Biochemist: A lone phenylalanine stands out among the aliphatic and polar residues of this site on the target, the exosporium leader peptide from Bacillus. The binder is a 65-residue minibinder.

Target sequence: MSRYKKEPHIPFQCLIPLPESGTTGNTGLESAFRAIKTTDQSVSANVLSIITFETIEFDLNNEYDRTSTFSPQQDGVYLIIAAVTFEPTDISVNYVTQALISVNNSFIAGSDNFMGGNSGFLNAVNPSTIVQLQAGDVVRISASSSVAGQFLAVLSHFEVTRLPSPASNPSSPITISPSKINKQTFDKKL

Starting binder: NTKPITPEELADALQIGRQLAEMSLAQDPDLAKEPILPFPFVDMHGETYTYYFDRETGEDSVVKH

How do the two meet?

Structural biologist: The structures are computed, and every effect comes from comparing predicted interfaces, so nothing here is measured. That phenylalanine is target F107. The binder's first helix lies against target N105, S106 and F107, and also reaches L48 and L100. Its first strand runs beside target residues V47 to I50, and binder M44, in the following loop, rests against target I50, S68 and R140.

Biochemist: How would you characterise the effect of P40V on binding?

Structural biologist: Favourable: predicted binding improves. Proline and valine both contact target V47 from the binder's first strand, but the pose shifts, and binder L25, F53 and R55 stop packing against target F186. Valine probably suits a strand better, being beta-branched and having the backbone NH that proline lacks. This variant becomes the running best.

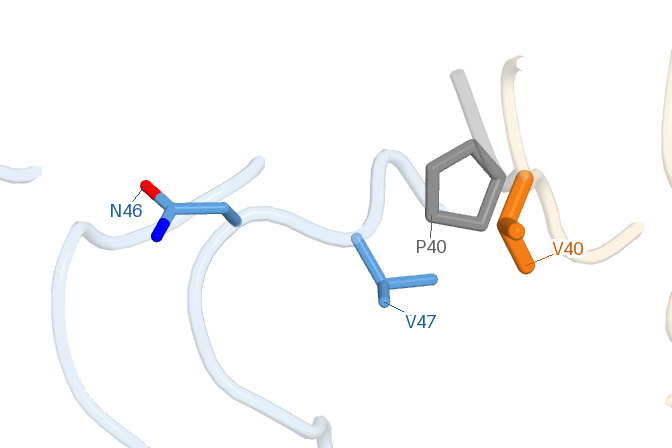
P40V beside target N46 and V47, with the old side chain in gray, the new one in orange and target residues in blue. These views use one predicted model apiece and draw its polar contacts as dashes; the text follows the consensus of the predictions, so the two can differ.

Biochemist: What's the binding outcome of adding Q27R?

Structural biologist: A predicted improvement. The glutamine, in the first helix, only grazes target Q98, and the arginine has no lasting target contact. Elsewhere, binder I16 gains packing against target F107 and binder Q19 gains a hydrogen bond to the backbone of target N105, while binder M44 loses target T67 and S68. The benefit may be indirect, through how the helix sits. Q27R is carried forward.

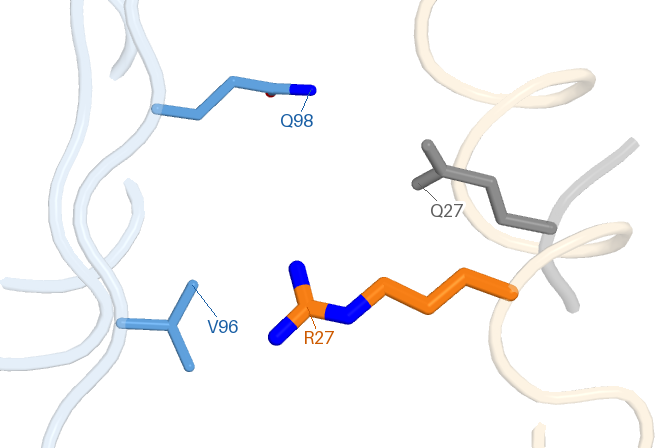
Q27R with target V96 and Q98.

Biochemist: Does F41D reduce binding to the target?

Structural biologist: Yes, predicted binding falls sharply. The strand's phenylalanine lies against target L48, whereas the aspartate contacts target V47 and makes a backbone hydrogen bond with L48 in a shifted pose. Binder V40 and V42 lose their backbone bonds to L48, and binder D43 gains one. It looks as though replacing a nonpolar side chain with a charge here upsets the strand pairing. The running best keeps F41.

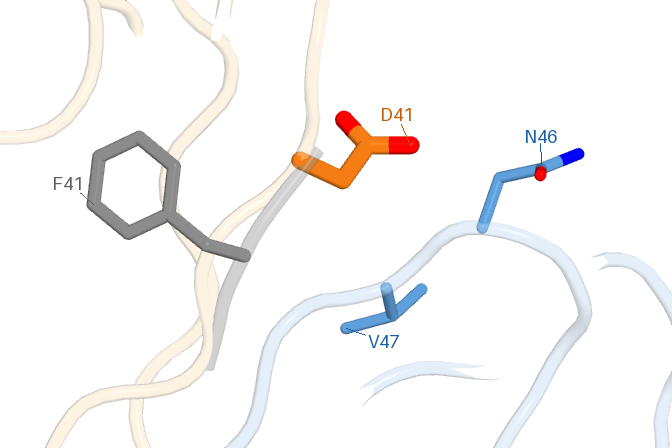
F41D near target N46 and V47, with the old binder laid onto the new pose.

Biochemist: Does E56K strengthen the binder's hold?

Structural biologist: No, modelled binding stays roughly where it was. Neither glutamate nor lysine keeps in touch with the target from this binder loop, which probably explains why reversing the charge matters so little. The edit is left out.

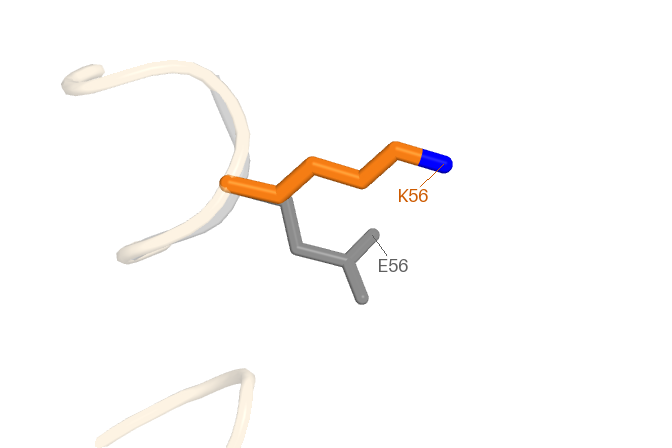
E56K, with the old binder laid onto the new pose and no target residue close enough to draw.

Biochemist: What effect does N1Q have?

Structural biologist: A neutral one: predicted binding is essentially unaltered. This step lengthens an amide side chain at the binder's amino terminus, and neither version settles against the target. The running best is unchanged.

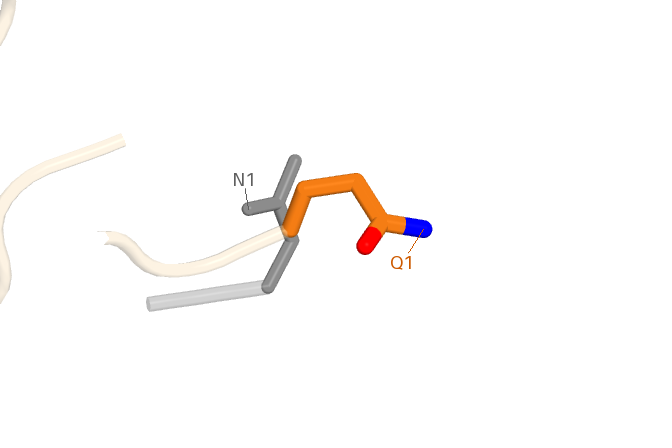
N1Q, with no target residue near enough to show.

Biochemist: What's the outcome of Q19F?

Structural biologist: A large reduction in predicted binding. From the first helix, binder Q19 hydrogen-bonds to the backbone of target N105 and F107 while packing against S106 and F107. The variant cannot be placed reliably, so its contacts are unknown. A phenyl ring cannot replace the amide's hydrogen bonds, and that is the likely cost. Q19 stays.

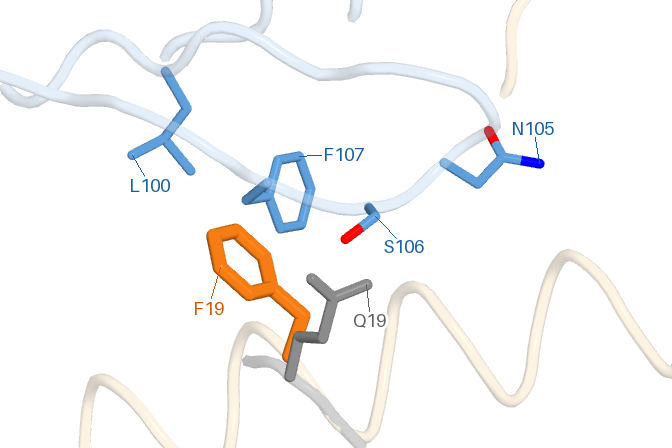
Q19F laid onto the earlier design's pose, with target L100, N105, S106 and F107.

Biochemist: Does M23F weaken binding?

Structural biologist: Yes, it is predicted to. In the running best, M23 leans from the first helix onto target F107. Phenylalanine meets the same residue, but the pose moves. My inference is that a flexible chain fits against this ring more easily than a second, rigid ring does. The methionine is retained.

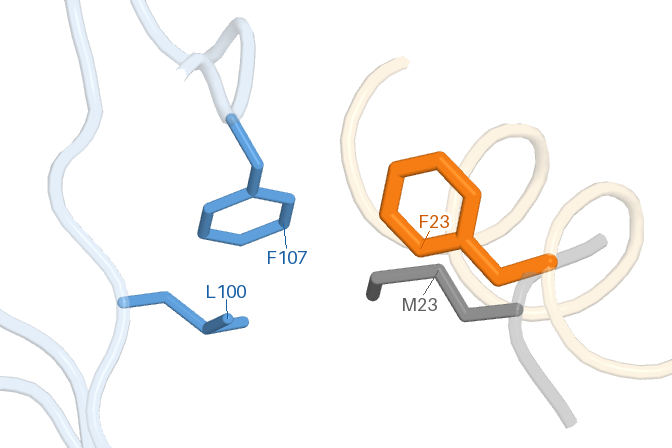
M23F beside target L100 and F107.

Biochemist: Does D43E tighten the binder's grip?

Structural biologist: No, computed binding gets much weaker. The aspartate, on the first strand, only brushes target I50, and the glutamate brushes I50 and R140 without forming a salt bridge. Binder Q19 also loses its packing against target S106, but these small changes don't explain so large a drop. The edit is dropped.

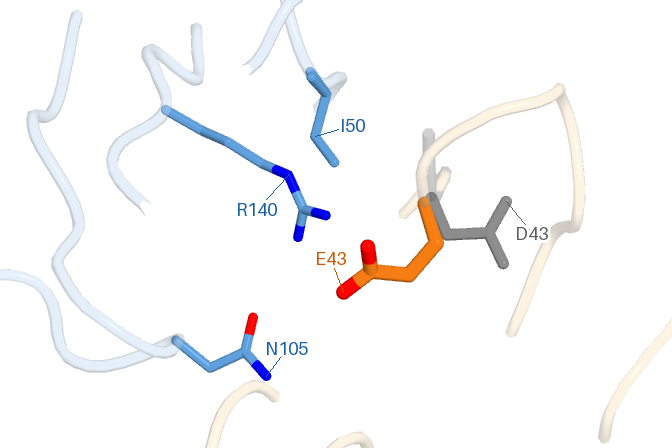
D43E with target I50, N105 and R140.

Biochemist: How would you describe the effect of F41M?

Structural biologist: Favourable: binding is expected to improve. Where the phenylalanine packs against target L48, the methionine makes only light contact with V47 and L48. Further along, binder M44 regains target T67 and S68. A slimmer side chain that remains nonpolar, unlike the aspartate, may let the strand and loop settle better. F41M joins P40V+Q27R in the running best.

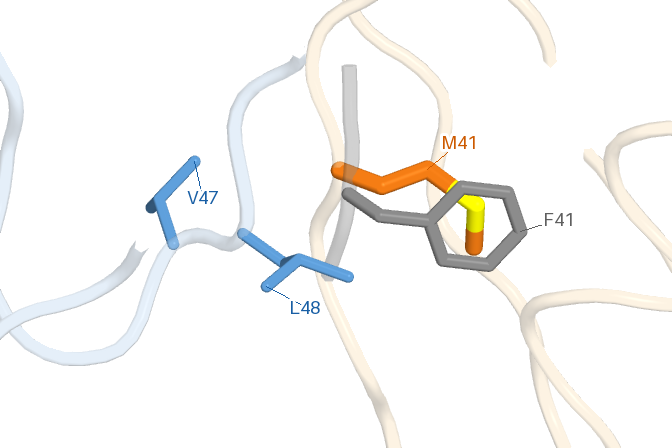
F41M beside target V47 and L48.

Biochemist: What happens to binding with I16V?

Structural biologist: No meaningful shift is predicted. Valine is one carbon smaller, yet still reaches from the first helix to target N105 and F107, as isoleucine does. Binder Q15 gains a hydrogen bond to the backbone of target N105, without a clear benefit. Either branched side chain seems adequate, and the running best keeps I16.

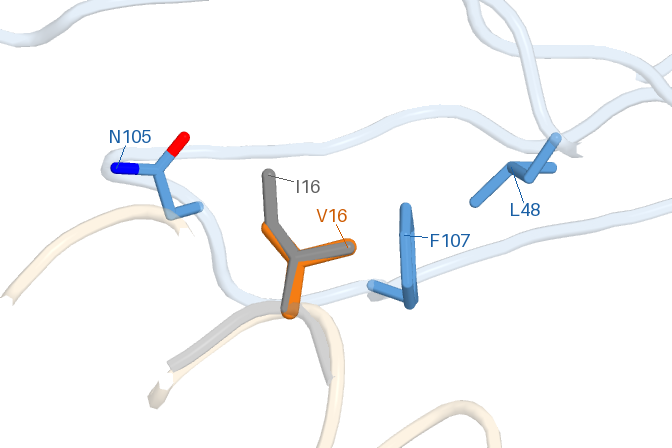
I16V with target L48, N105 and F107.

Biochemist: Does L20K reduce binding?

Structural biologist: Yes, greatly, according to the prediction. Binder L20 gives the first helix a nonpolar contact with target L48. With lysine, no dependable arrangement of the complex emerges. Pressing a charged group against a leucine would probably cost it water without supplying a partner in return. L20 remains.

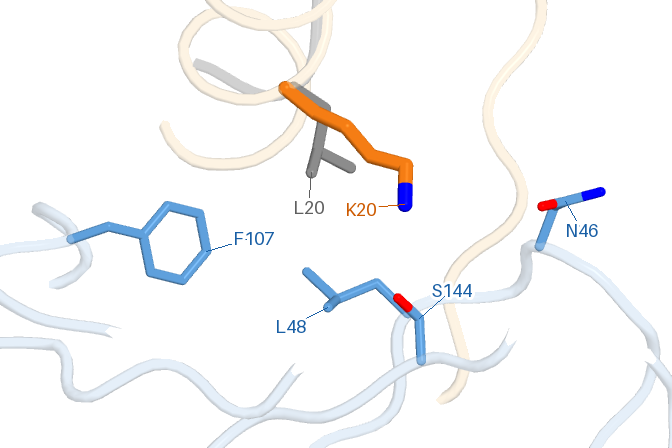
L20K laid onto the earlier design's pose, with target N46, L48, F107 and S144.

Biochemist: Does M44L strengthen the hold on the target?

Structural biologist: No, modelled binding gets weaker. The loop methionine spans target I50, T67, S68 and R140, whereas leucine keeps only I50. Binder V42 also loses its packing against target S49 and its backbone bond with I50. Leucine is nonpolar too, so its shorter, branched shape is the likely problem. The edit is not kept.

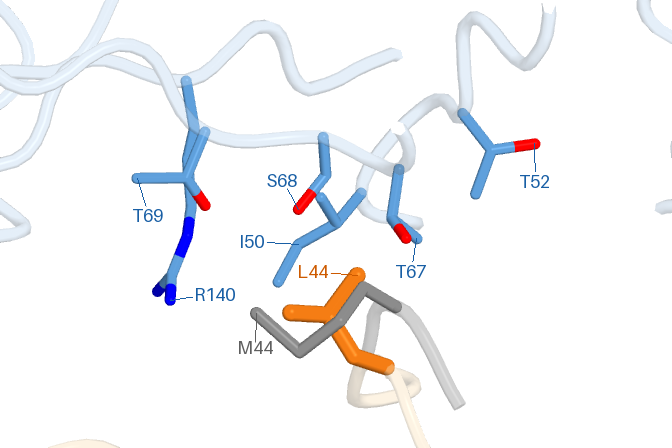
M44L among target I50, T52, T67, S68, T69 and R140.

Biochemist: Characterise the effect of D43A for me.

Structural biologist: Strongly unfavourable: predicted binding suffers badly. The aspartate has only a glancing contact with target I50, yet the alanine variant has no trustworthy placement. Both lengthening this side chain and trimming away its carboxylate are costly, so it may support the binder's local shape, though the contacts don't establish that. D43 stays.

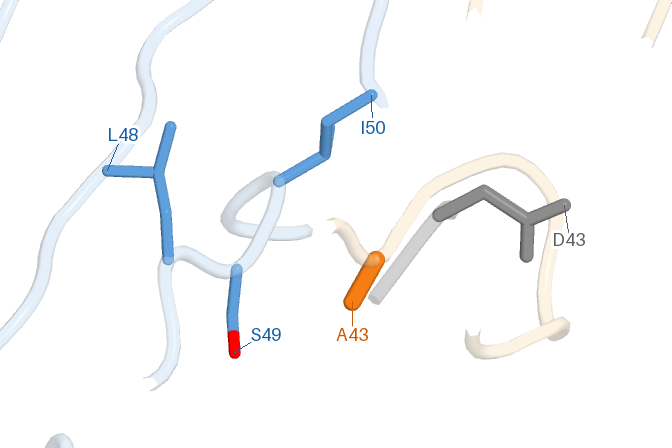
D43A laid onto the earlier design's pose, with target L48, S49 and I50.

Biochemist: What's the binding outcome of M44R?

Structural biologist: A large predicted reduction. Of methionine's packing partners on the target, arginine keeps I50 and S68 but loses T67 and R140. It forms a salt bridge with target D65, while also bringing its positive charge close to R140. Repulsion and poorer packing plausibly outweigh the new bridge, and the running best stands.

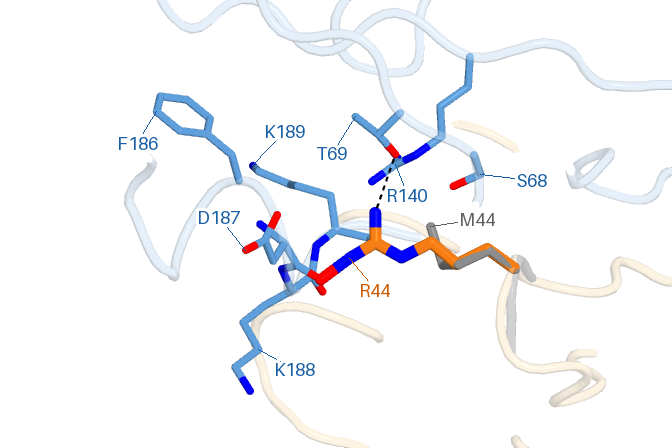
M44R with target S68, T69, R140 and F186 to K189.

Biochemist: Does M44T lower binding?

Structural biologist: Yes, computed binding goes down. Threonine contacts target I50 alone, giving up methionine's contacts with T67, S68 and R140. As with leucine, a short, branched side chain seems unable to span this patch. M44 is retained.

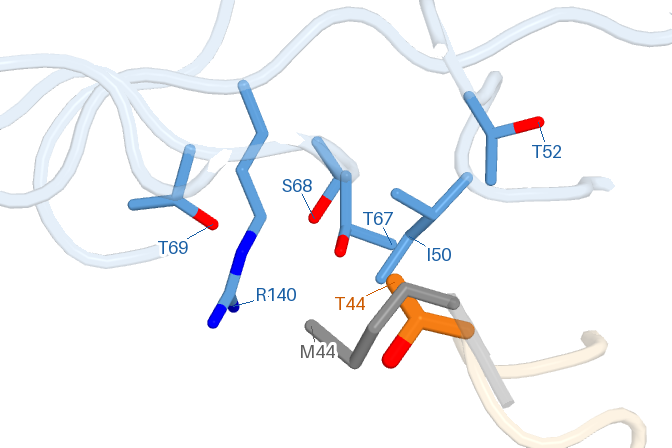
M44T among target I50, T52, T67, S68, T69 and R140.

Biochemist: Does V40L strengthen binding?

Structural biologist: No, binding is predicted to weaken. Both residues lie against target V47 and make a backbone hydrogen bond with target L48, so the contacts don't account for the difference. Valine's greater preference for strands could explain its advantage over both leucine and proline. V40 stays.

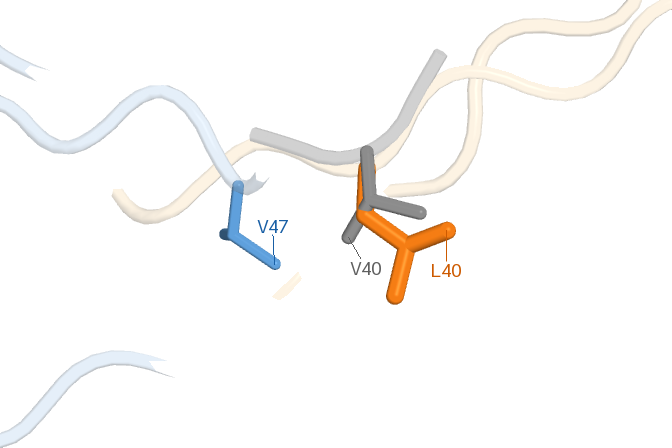
V40L beside target V47.

Biochemist: Which design comes out best overall?

Structural biologist: The one carrying P40V+Q27R+F41M. Its predicted binding is far better than that of the starting design, and its interface is modelled with confidence.

Final binder: NTKPITPEELADALQIGRQLAEMSLARDPDLAKEPILPFVMVDMHGETYTYYFDRETGEDSVVKH

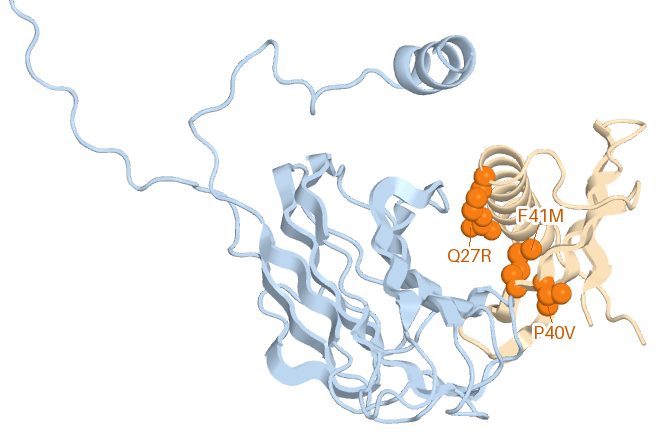
The whole final complex, with the target in pale blue, the binder in pale orange and the side chains changed by P40V+Q27R+F41M as orange spheres.

Biochemist: So what does this target want from a binder?

Structural biologist: The predictions favour a helix against target N105 to F107, together with a strand paired to the backbone of target L48 and I50. On the binder's helix, they favour glutamine at 19 for hydrogen bonds to the target backbone, leucine at 20 against target L48, and flexible methionine at 23 against target F107. Either isoleucine or valine serves at 16. Binder D12 and Q15 add hydrogen bonds, though no step tests them, and arginine is preferred to glutamine at 27, apparently indirectly.

On the binder's strand, V40 and the untested V42 carry the backbone pairing. The predictions favour methionine at 41, aspartate at 43 despite its sparse contact, and a long, unbranched, uncharged methionine at loop position 44 to span target I50, T67, S68 and R140.

They argue against proline or leucine at 40, phenylalanine at 19 or 23, lysine at 20, aspartate at 41, and glutamate or alanine at 43. At 44, they disfavour both shorter, branched side chains and a positive charge next to target R140.